# Substitutions in a minibinder against a Campylobacter DUF4878 protein

The target is a DUF4878 domain-containing protein from an unclassified Campylobacter, possibly a single domain of it.

Target sequence: MKKYIFLVVCVFLGACAFKNSPKYISEDYFKAVQEDDFRRIKSYVYVPASVQSELSTKEIDEKLNERLSKLKEKLAQHGGVKEVKIVDKKELNSELTELQIELIYNDKSIDDERLNAVKIDGVWKIIFTL

Starting binder sequence: SEEAKRIAKERIERVARELYKDEDVEEKLKKLFDMVDDPENERKVRIILKADDRDLQILIAQYLTELQ

Structure prediction before any mutation:
């Protein structure tokens, strides 16, 4: 019993570590935007303390919703995202990474995106500055 | 955009002044922006790595993204 519980826990933790990377969260972020999955989107986003000192929680949520709405519209105009491709990854330090991304759409057009990811309390997040 | 760049710069300046208020912060800020705004300067990565404050590191990274 104890041995099998430990094995199950290790497998679960391994899966969480795989999903805890700049690559995975940036890829899944765009899928979550298309699916209108606000809870999953918020789980990937970090708003810096300096922004939080300037804006109320309500203002942050409003600006986030506005930006996500515009992004969803853009993705939909191209028939949705077929593939999120990481074309370059620059590790600025162990907790801060810059990602160069190609969004390949179902209409075959491509957009370039640049994202910064930061590790907060062991969890990778996409930086959102308003 | 130029507005986003200006906002990012102002946030860096505010956070740095609060963090280093008893030091030569204005001279350090001038050197920072001189290096970051120079497209040929490879020292930008070292500046980010040497910032002690995570919030400052994040703001510098976002400013660099806005330059491009």
């Amino acid at each position: 019993m104890k041995k099998y519980i430990f094995l199950v826990v290790c497998v679960f933790l391994g899966a969480c570590a795989f999903k805890n990377s700049p690559k995975y969260i940036s890829e899944d972020y765009f899928k979550a935007v298309q699916e209108d999955d606000f809870r999953r989107i918020k789980s990937y986003v970090y708003v810096p303390a300096s922004v939080q000192s300037e804006l109320s929680t309500k203002e942050i949520d409003e600006k986030l919703n506005e930006r996500l709405s515009k992004l969803k519209e853009k993705l939909a105009q191209h028939g949705g995202v077929k593939e999120v491709k990481i074309v370059d990854k620059k590790e600025l330090n162990s907790e801060l990474t810059e990602l160069q991304i190609e969004l390949i759409y179902n209409d075959k057009s491509i957009d370039d995106e640049r994202l910064n990811a930061v590790k907060i309390d062991g969890v990778w997040k996409i930086i959102f500055t308003l | 955009s130029e507005e986003a760049k200006r906002i990012a710069k102002e946030r860096i300046e505010r956070v740095a002044r609060e963090l280093y208020k008893d030091e030569d912060v204005e001279e350090k800020l001038k050197k920072l922006f001189d290096m970051v705004d120079d497209p040929e300067n490879e020292r930008k990565v070292r500046i980010i790595l040497k910032a002690d404050d995570r919030d400052l590191q994040i703001l510098i990274a976002q400013y660099l993204t806005e330059l491009q």

Every structure and outcome here is a computed prediction, with no laboratory measurement behind it.

1. The first mutant carries D24N, in a binder loop where the aspartate has no lasting contact with the target. In short, D24N likely means much worse binding. No reliable pose emerges, and the starting design is kept. The contacts do not explain why removing this charge matters.

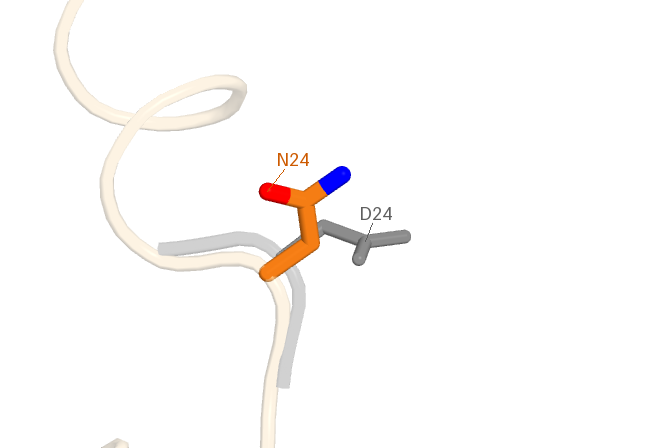
D24N laid onto the earlier pose, with the old side chain gray, the new one orange, and no target residue (blue in these close-ups) near enough to draw. These views use one predicted model apiece and draw its polar contacts as dashes; the description keeps to bonds found in a majority of the models.

2. R11K changes an arginine in helix 1 that rests against target V51 and E54, forms a salt bridge with E54 and hydrogen-bonds to the backbone of target L130. The substitution is predicted to be strongly unfavorable for binding. The mutant cannot be placed with confidence and is dropped. Lysine keeps the charge, but may lack the reach and multiple hydrogen-bond donors this pose requires.

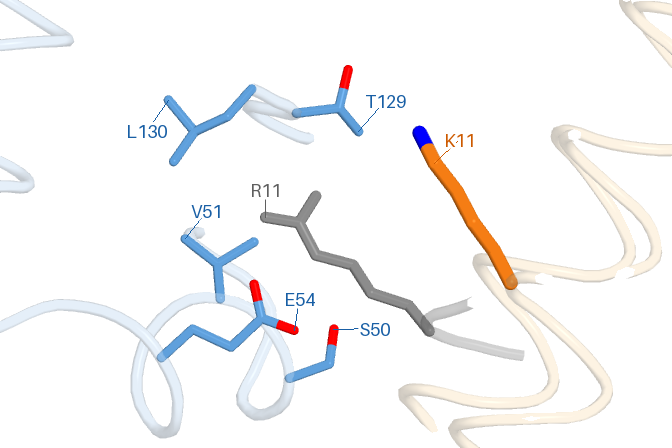
R11K with target S50, V51, E54, T129 and L130.

3. A61V enlarges a helix 4 alanine that lies against target L96. Predicted binding stays about level. Valine reaches target L92 and N116 as well as L96, while binder L49 loses touch with L92, so gain and loss may cancel. Alanine is retained.

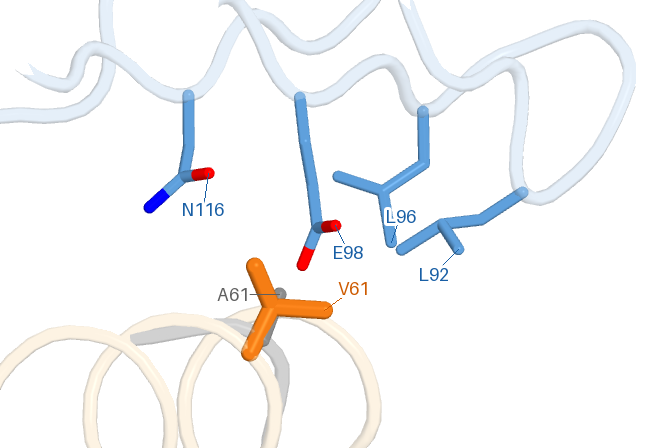
A61V with target L92, L96, E98 and N116.

4. I58L alters a helix 4 isoleucine seated among target Y46, P48, V118 and I127. With this substitution, the binder is expected to bind more strongly. Leucine trades P48 for target L96, and binder L59 takes up P48. Binder D55 settles against target S50 and binder Q62 bonds to the I127 backbone, although binder R14 loses its bond to S50 and its packing with target E54. Moving the side chain's branch point probably seats the helix better on this hydrophobic patch. The mutant becomes the best design so far.

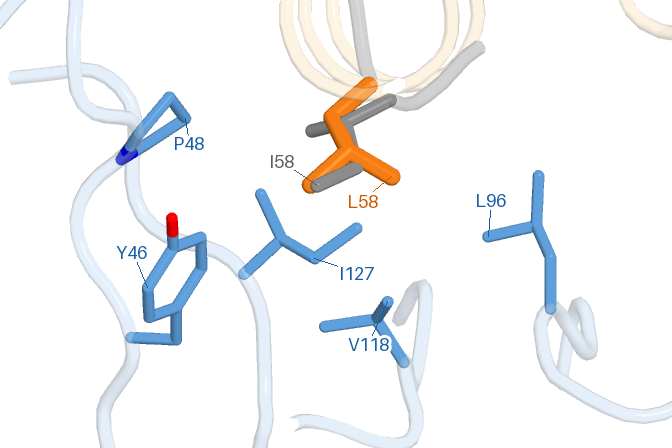
I58L with target Y46, P48, L96, V118 and I127.

5. R14E reverses the charge of a helix 1 arginine that forms a salt bridge with target E54. The short version for R14E: likely far worse binding. No dependable pose is found, plausibly because an attraction to E54 becomes a repulsion. Arginine stays.

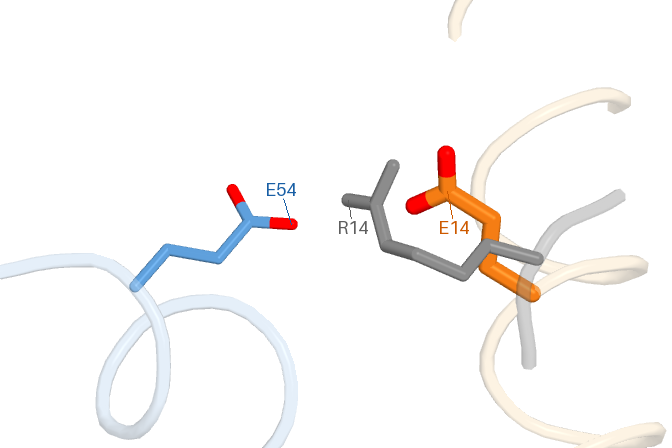
R14E with target E54.

6. L58M replaces the helix 4 leucine that contacts target Y46, L96, V118 and I127. It is computed to be unfavorable for binding. Methionine exchanges L96 for target P48, and the contacts of binder L59 with P48 and binder Q62 with the I127 backbone disappear. The long, flexible side chain seems to undo the seating that came with leucine, which is kept.

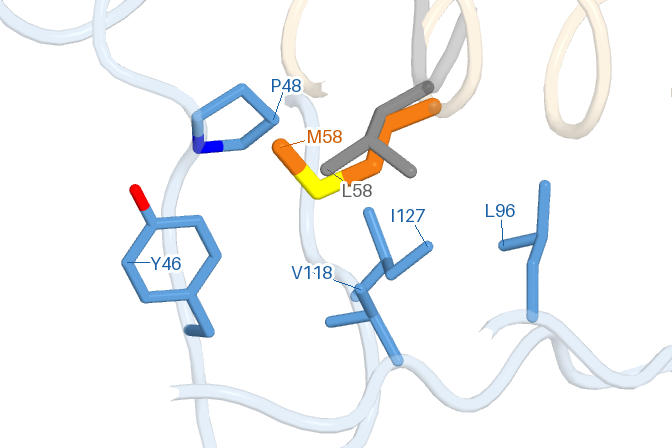
L58M with target Y46, P48, L96, V118 and I127.

7. A61P places proline in helix 4, where the alanine now makes a backbone hydrogen bond to target N116. Predicted binding rises sharply. Proline keeps that bond and meets target L92, and the pose shifts. Binder Y20 now lies against L92 and hydrogen-bonds to target E98, binder E23 pairs with target K90, and binder R11 leaves target V51 and E54. The gain may come from this repositioning more than from the ring's own contact. The best design so far is now I58L+A61P.

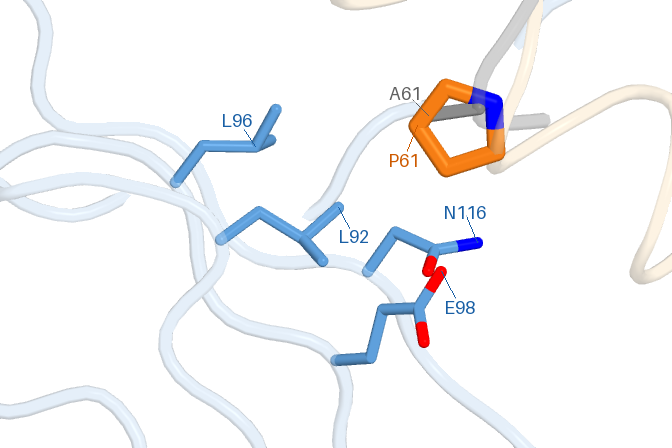
A61P with target L92, L96, E98 and N116.

8. L58A trims the helix 4 leucine, still lying among target Y46, L96, V118 and I127. So edited, the binder is expected to bind about as strongly. Alanine touches only V118. Binder I47 and K50 gain contacts with target S50, binder D55 turns from target A49 to Y46, and binder R54 loses its salt bridge with target E95. The new contacts may compensate, or the shifted pose may depend less on position 58. Leucine remains.

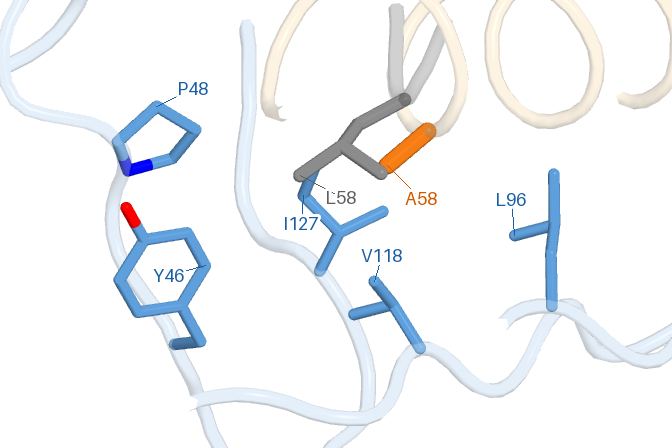
L58A with target Y46, P48, L96, V118 and I127.

9. D38K reverses the charge of a binder loop residue with no persistent target contact. In brief, binding is likely unchanged. Lysine does not engage the target either, which probably accounts for the tolerance. The substitution is not adopted.

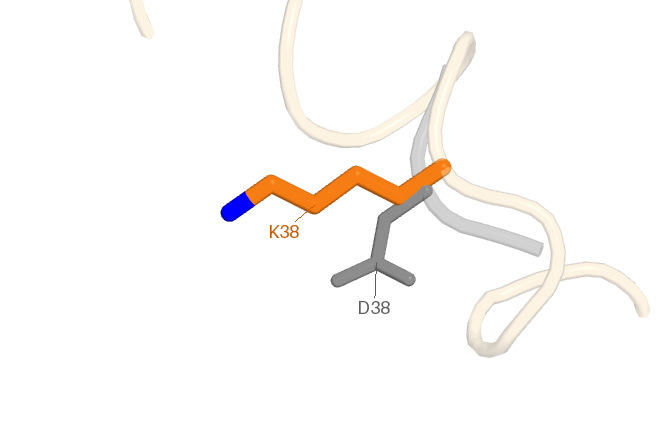
D38K, with no target residue near enough to draw.

10. E66D shortens a helix 4 glutamate that forms a salt bridge with target R67. The substitution is predicted to be neutral for binding. Aspartate only grazes target R67, T129 and L130, suggesting that the bridge contributes little. Glutamate is retained.

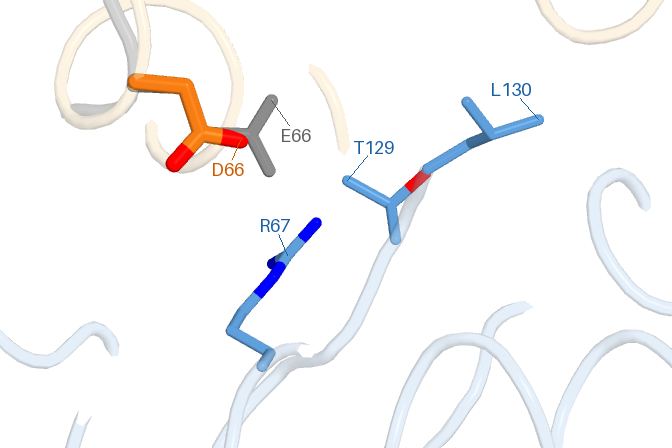
E66D with target R67, T129 and L130.

11. E23Q neutralizes the binder loop glutamate paired with target K90. Modelled binding holds roughly steady. Glutamine merely brushes target K90 and L92, but binder K28 also no longer sits close to K90. Relief of that repulsion may offset the lost salt bridge. The best design so far is unchanged.

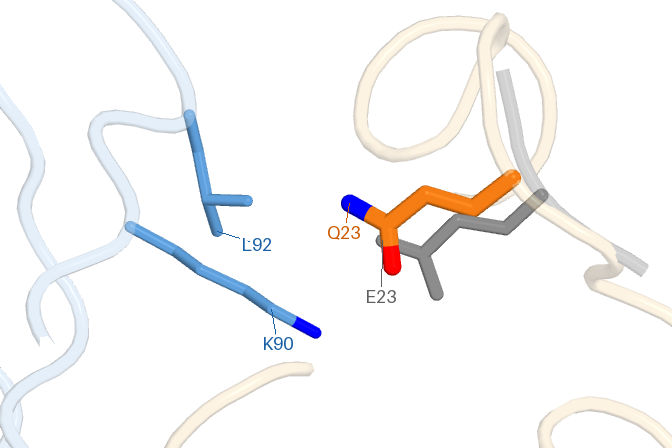
E23Q with target K90 and L92.

12. Y63Q replaces a helix 4 tyrosine that leans on target T129. The edited binder is expected to hold the target about as strongly. Glutamine hydrogen-bonds to the backbone of target L130 instead, apparently an even exchange of packing for a polar contact. Tyrosine stays.

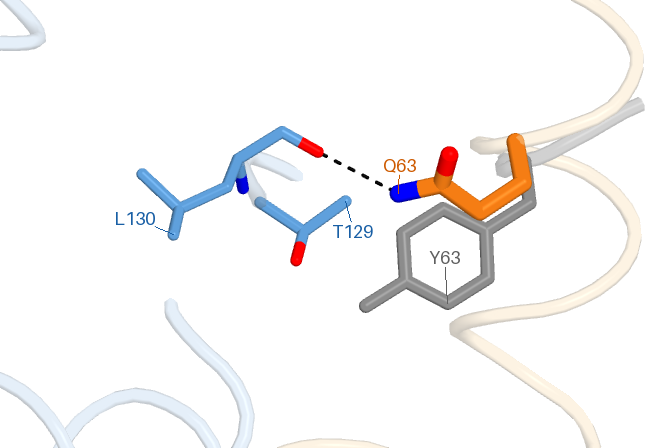
Y63Q with target T129 and L130.

13. D55E lengthens a helix 4 aspartate that lies against target P48 and A49 and hydrogen-bonds to the A49 and S50 backbone and the S50 side chain. The short version for D55E: likely worse binding. Glutamate makes the same contacts, so these do not explain the loss. Its extra methylene may make the same bonds costlier to hold in place. Aspartate is kept.

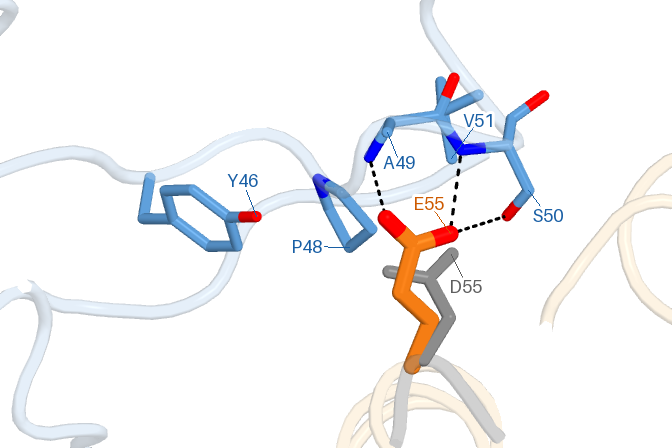
D55E with target Y46, P48, A49, S50 and V51.

14. F33Y adds a hydroxyl to a helix 2 phenylalanine that has no sustained contact with the target. It is computed to be neutral for binding. Tyrosine likewise stays off the interface, so the hydroxyl presumably finds no partner on the target. The mutant is set aside.

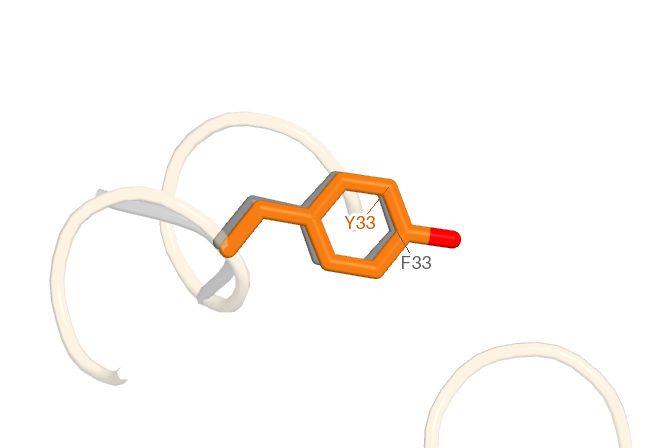
F33Y, with no target residue near enough to draw.

15. R43N changes a helix 3 arginine that rests on target L55. Predicted binding drops steeply. The mutant has no trustworthy pose and is discarded. Asparagine may be too short to reach L55, and losing a positive charge near target E54 could add to the cost.

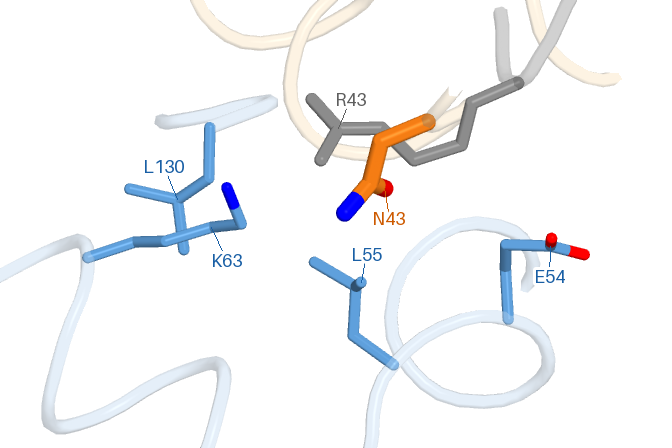
R43N laid onto the earlier pose, with target E54, L55, K63 and L130.

16. L19M replaces a helix 1 leucine in faint contact with target L92, N93 and L96. With methionine here, the binder is expected to bind about as well. The new side chain only skims L92 and L96, so the position seems too peripheral for this swap to matter. Leucine remains.

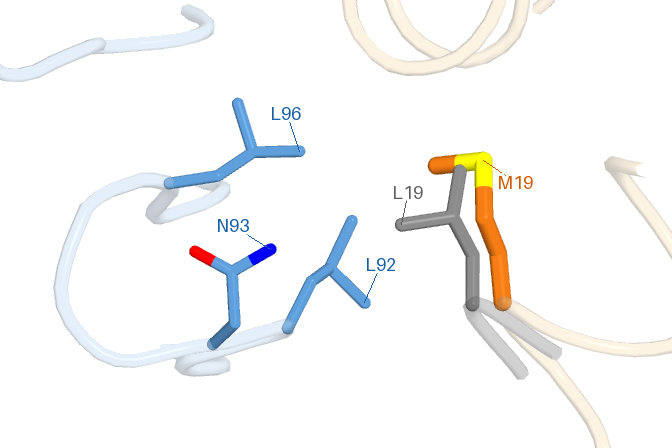
L19M with target L92, N93 and L96.

17. P61T replaces the helix 4 proline, which touches target L92 and makes a backbone hydrogen bond to target N116. In short, binding is likely far worse. No convincing pose results, and proline is retained. Threonine's branched side chain may fit the shifted pose poorly, but this is uncertain, since similarly shaped valine is tolerated in the starting design.

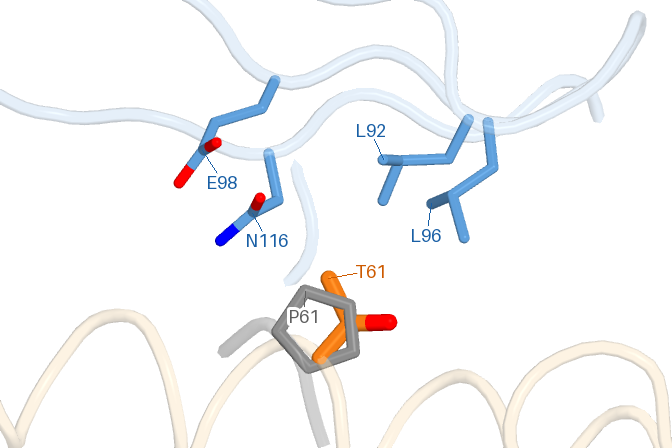
P61T with target L92, L96, E98 and N116.

18. P61S replaces the same proline, with its contacts to target L92 and N116. The substitution is predicted to be neutral for binding. Serine keeps the backbone bond to N116 and gives up L92, while binder Q57 gains a hydrogen bond to target N93. Neither the ring nor its L92 contact therefore seems essential, though the contacts leave unexplained why serine matches proline when alanine falls well short. Proline stays.

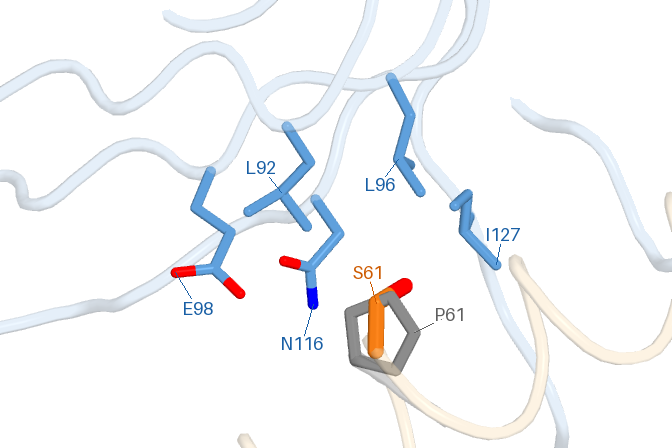
P61S with target L92, L96, E98, N116 and I127.

The best design overall is I58L+A61P, which has a confidently modelled interface and is predicted to bind far better than the starting design.

Final binder sequence: SEEAKRIAKERIERVARELYKDEDVEEKLKKLFDMVDDPENERKVRIILKADDRDLQLLIPQYLTELQ

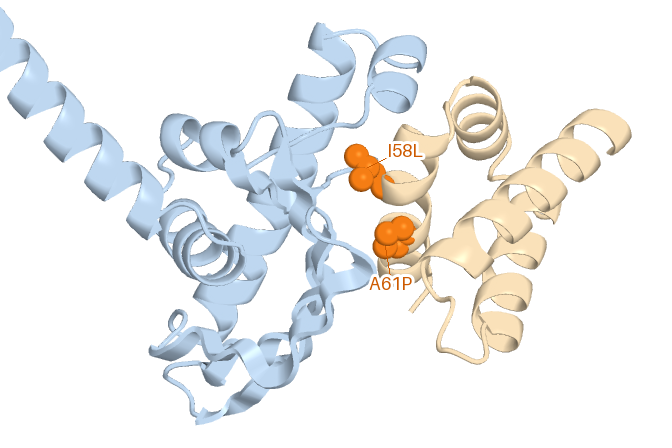
The final complex, with the target pale blue, the binder pale orange and the side chains that differ from the start as orange spheres.

The predictions favor a binder that lays helix 4 across the target's hydrophobic patch of Y46, L96, V118 and I127. Leucine suits binder position 58 better than isoleucine or methionine, although alanine is tolerated once proline occupies 61. Position 61, beside target L92 and N116, favors proline or serine and disfavors threonine. Position 55 prefers aspartate to glutamate for bonding to target A49 and S50. Binder Q62 and T65 also bond to N116, and binder Y20 contacts target L92 and E98, but these positions are untested.

Near target E54 and L55, the predictions favor long, positively charged side chains: binder R43 lies on L55, while binder R46 and K50, both untested, pair with E54. Asparagine at 43 is best avoided. So are R11K, R14E and the unexplained D24N, with the caveat that these are tested only before the pose shifts. Binder positions 19, 23, 33, 38, 63 and 66 accept the substitutions tried with little predicted effect.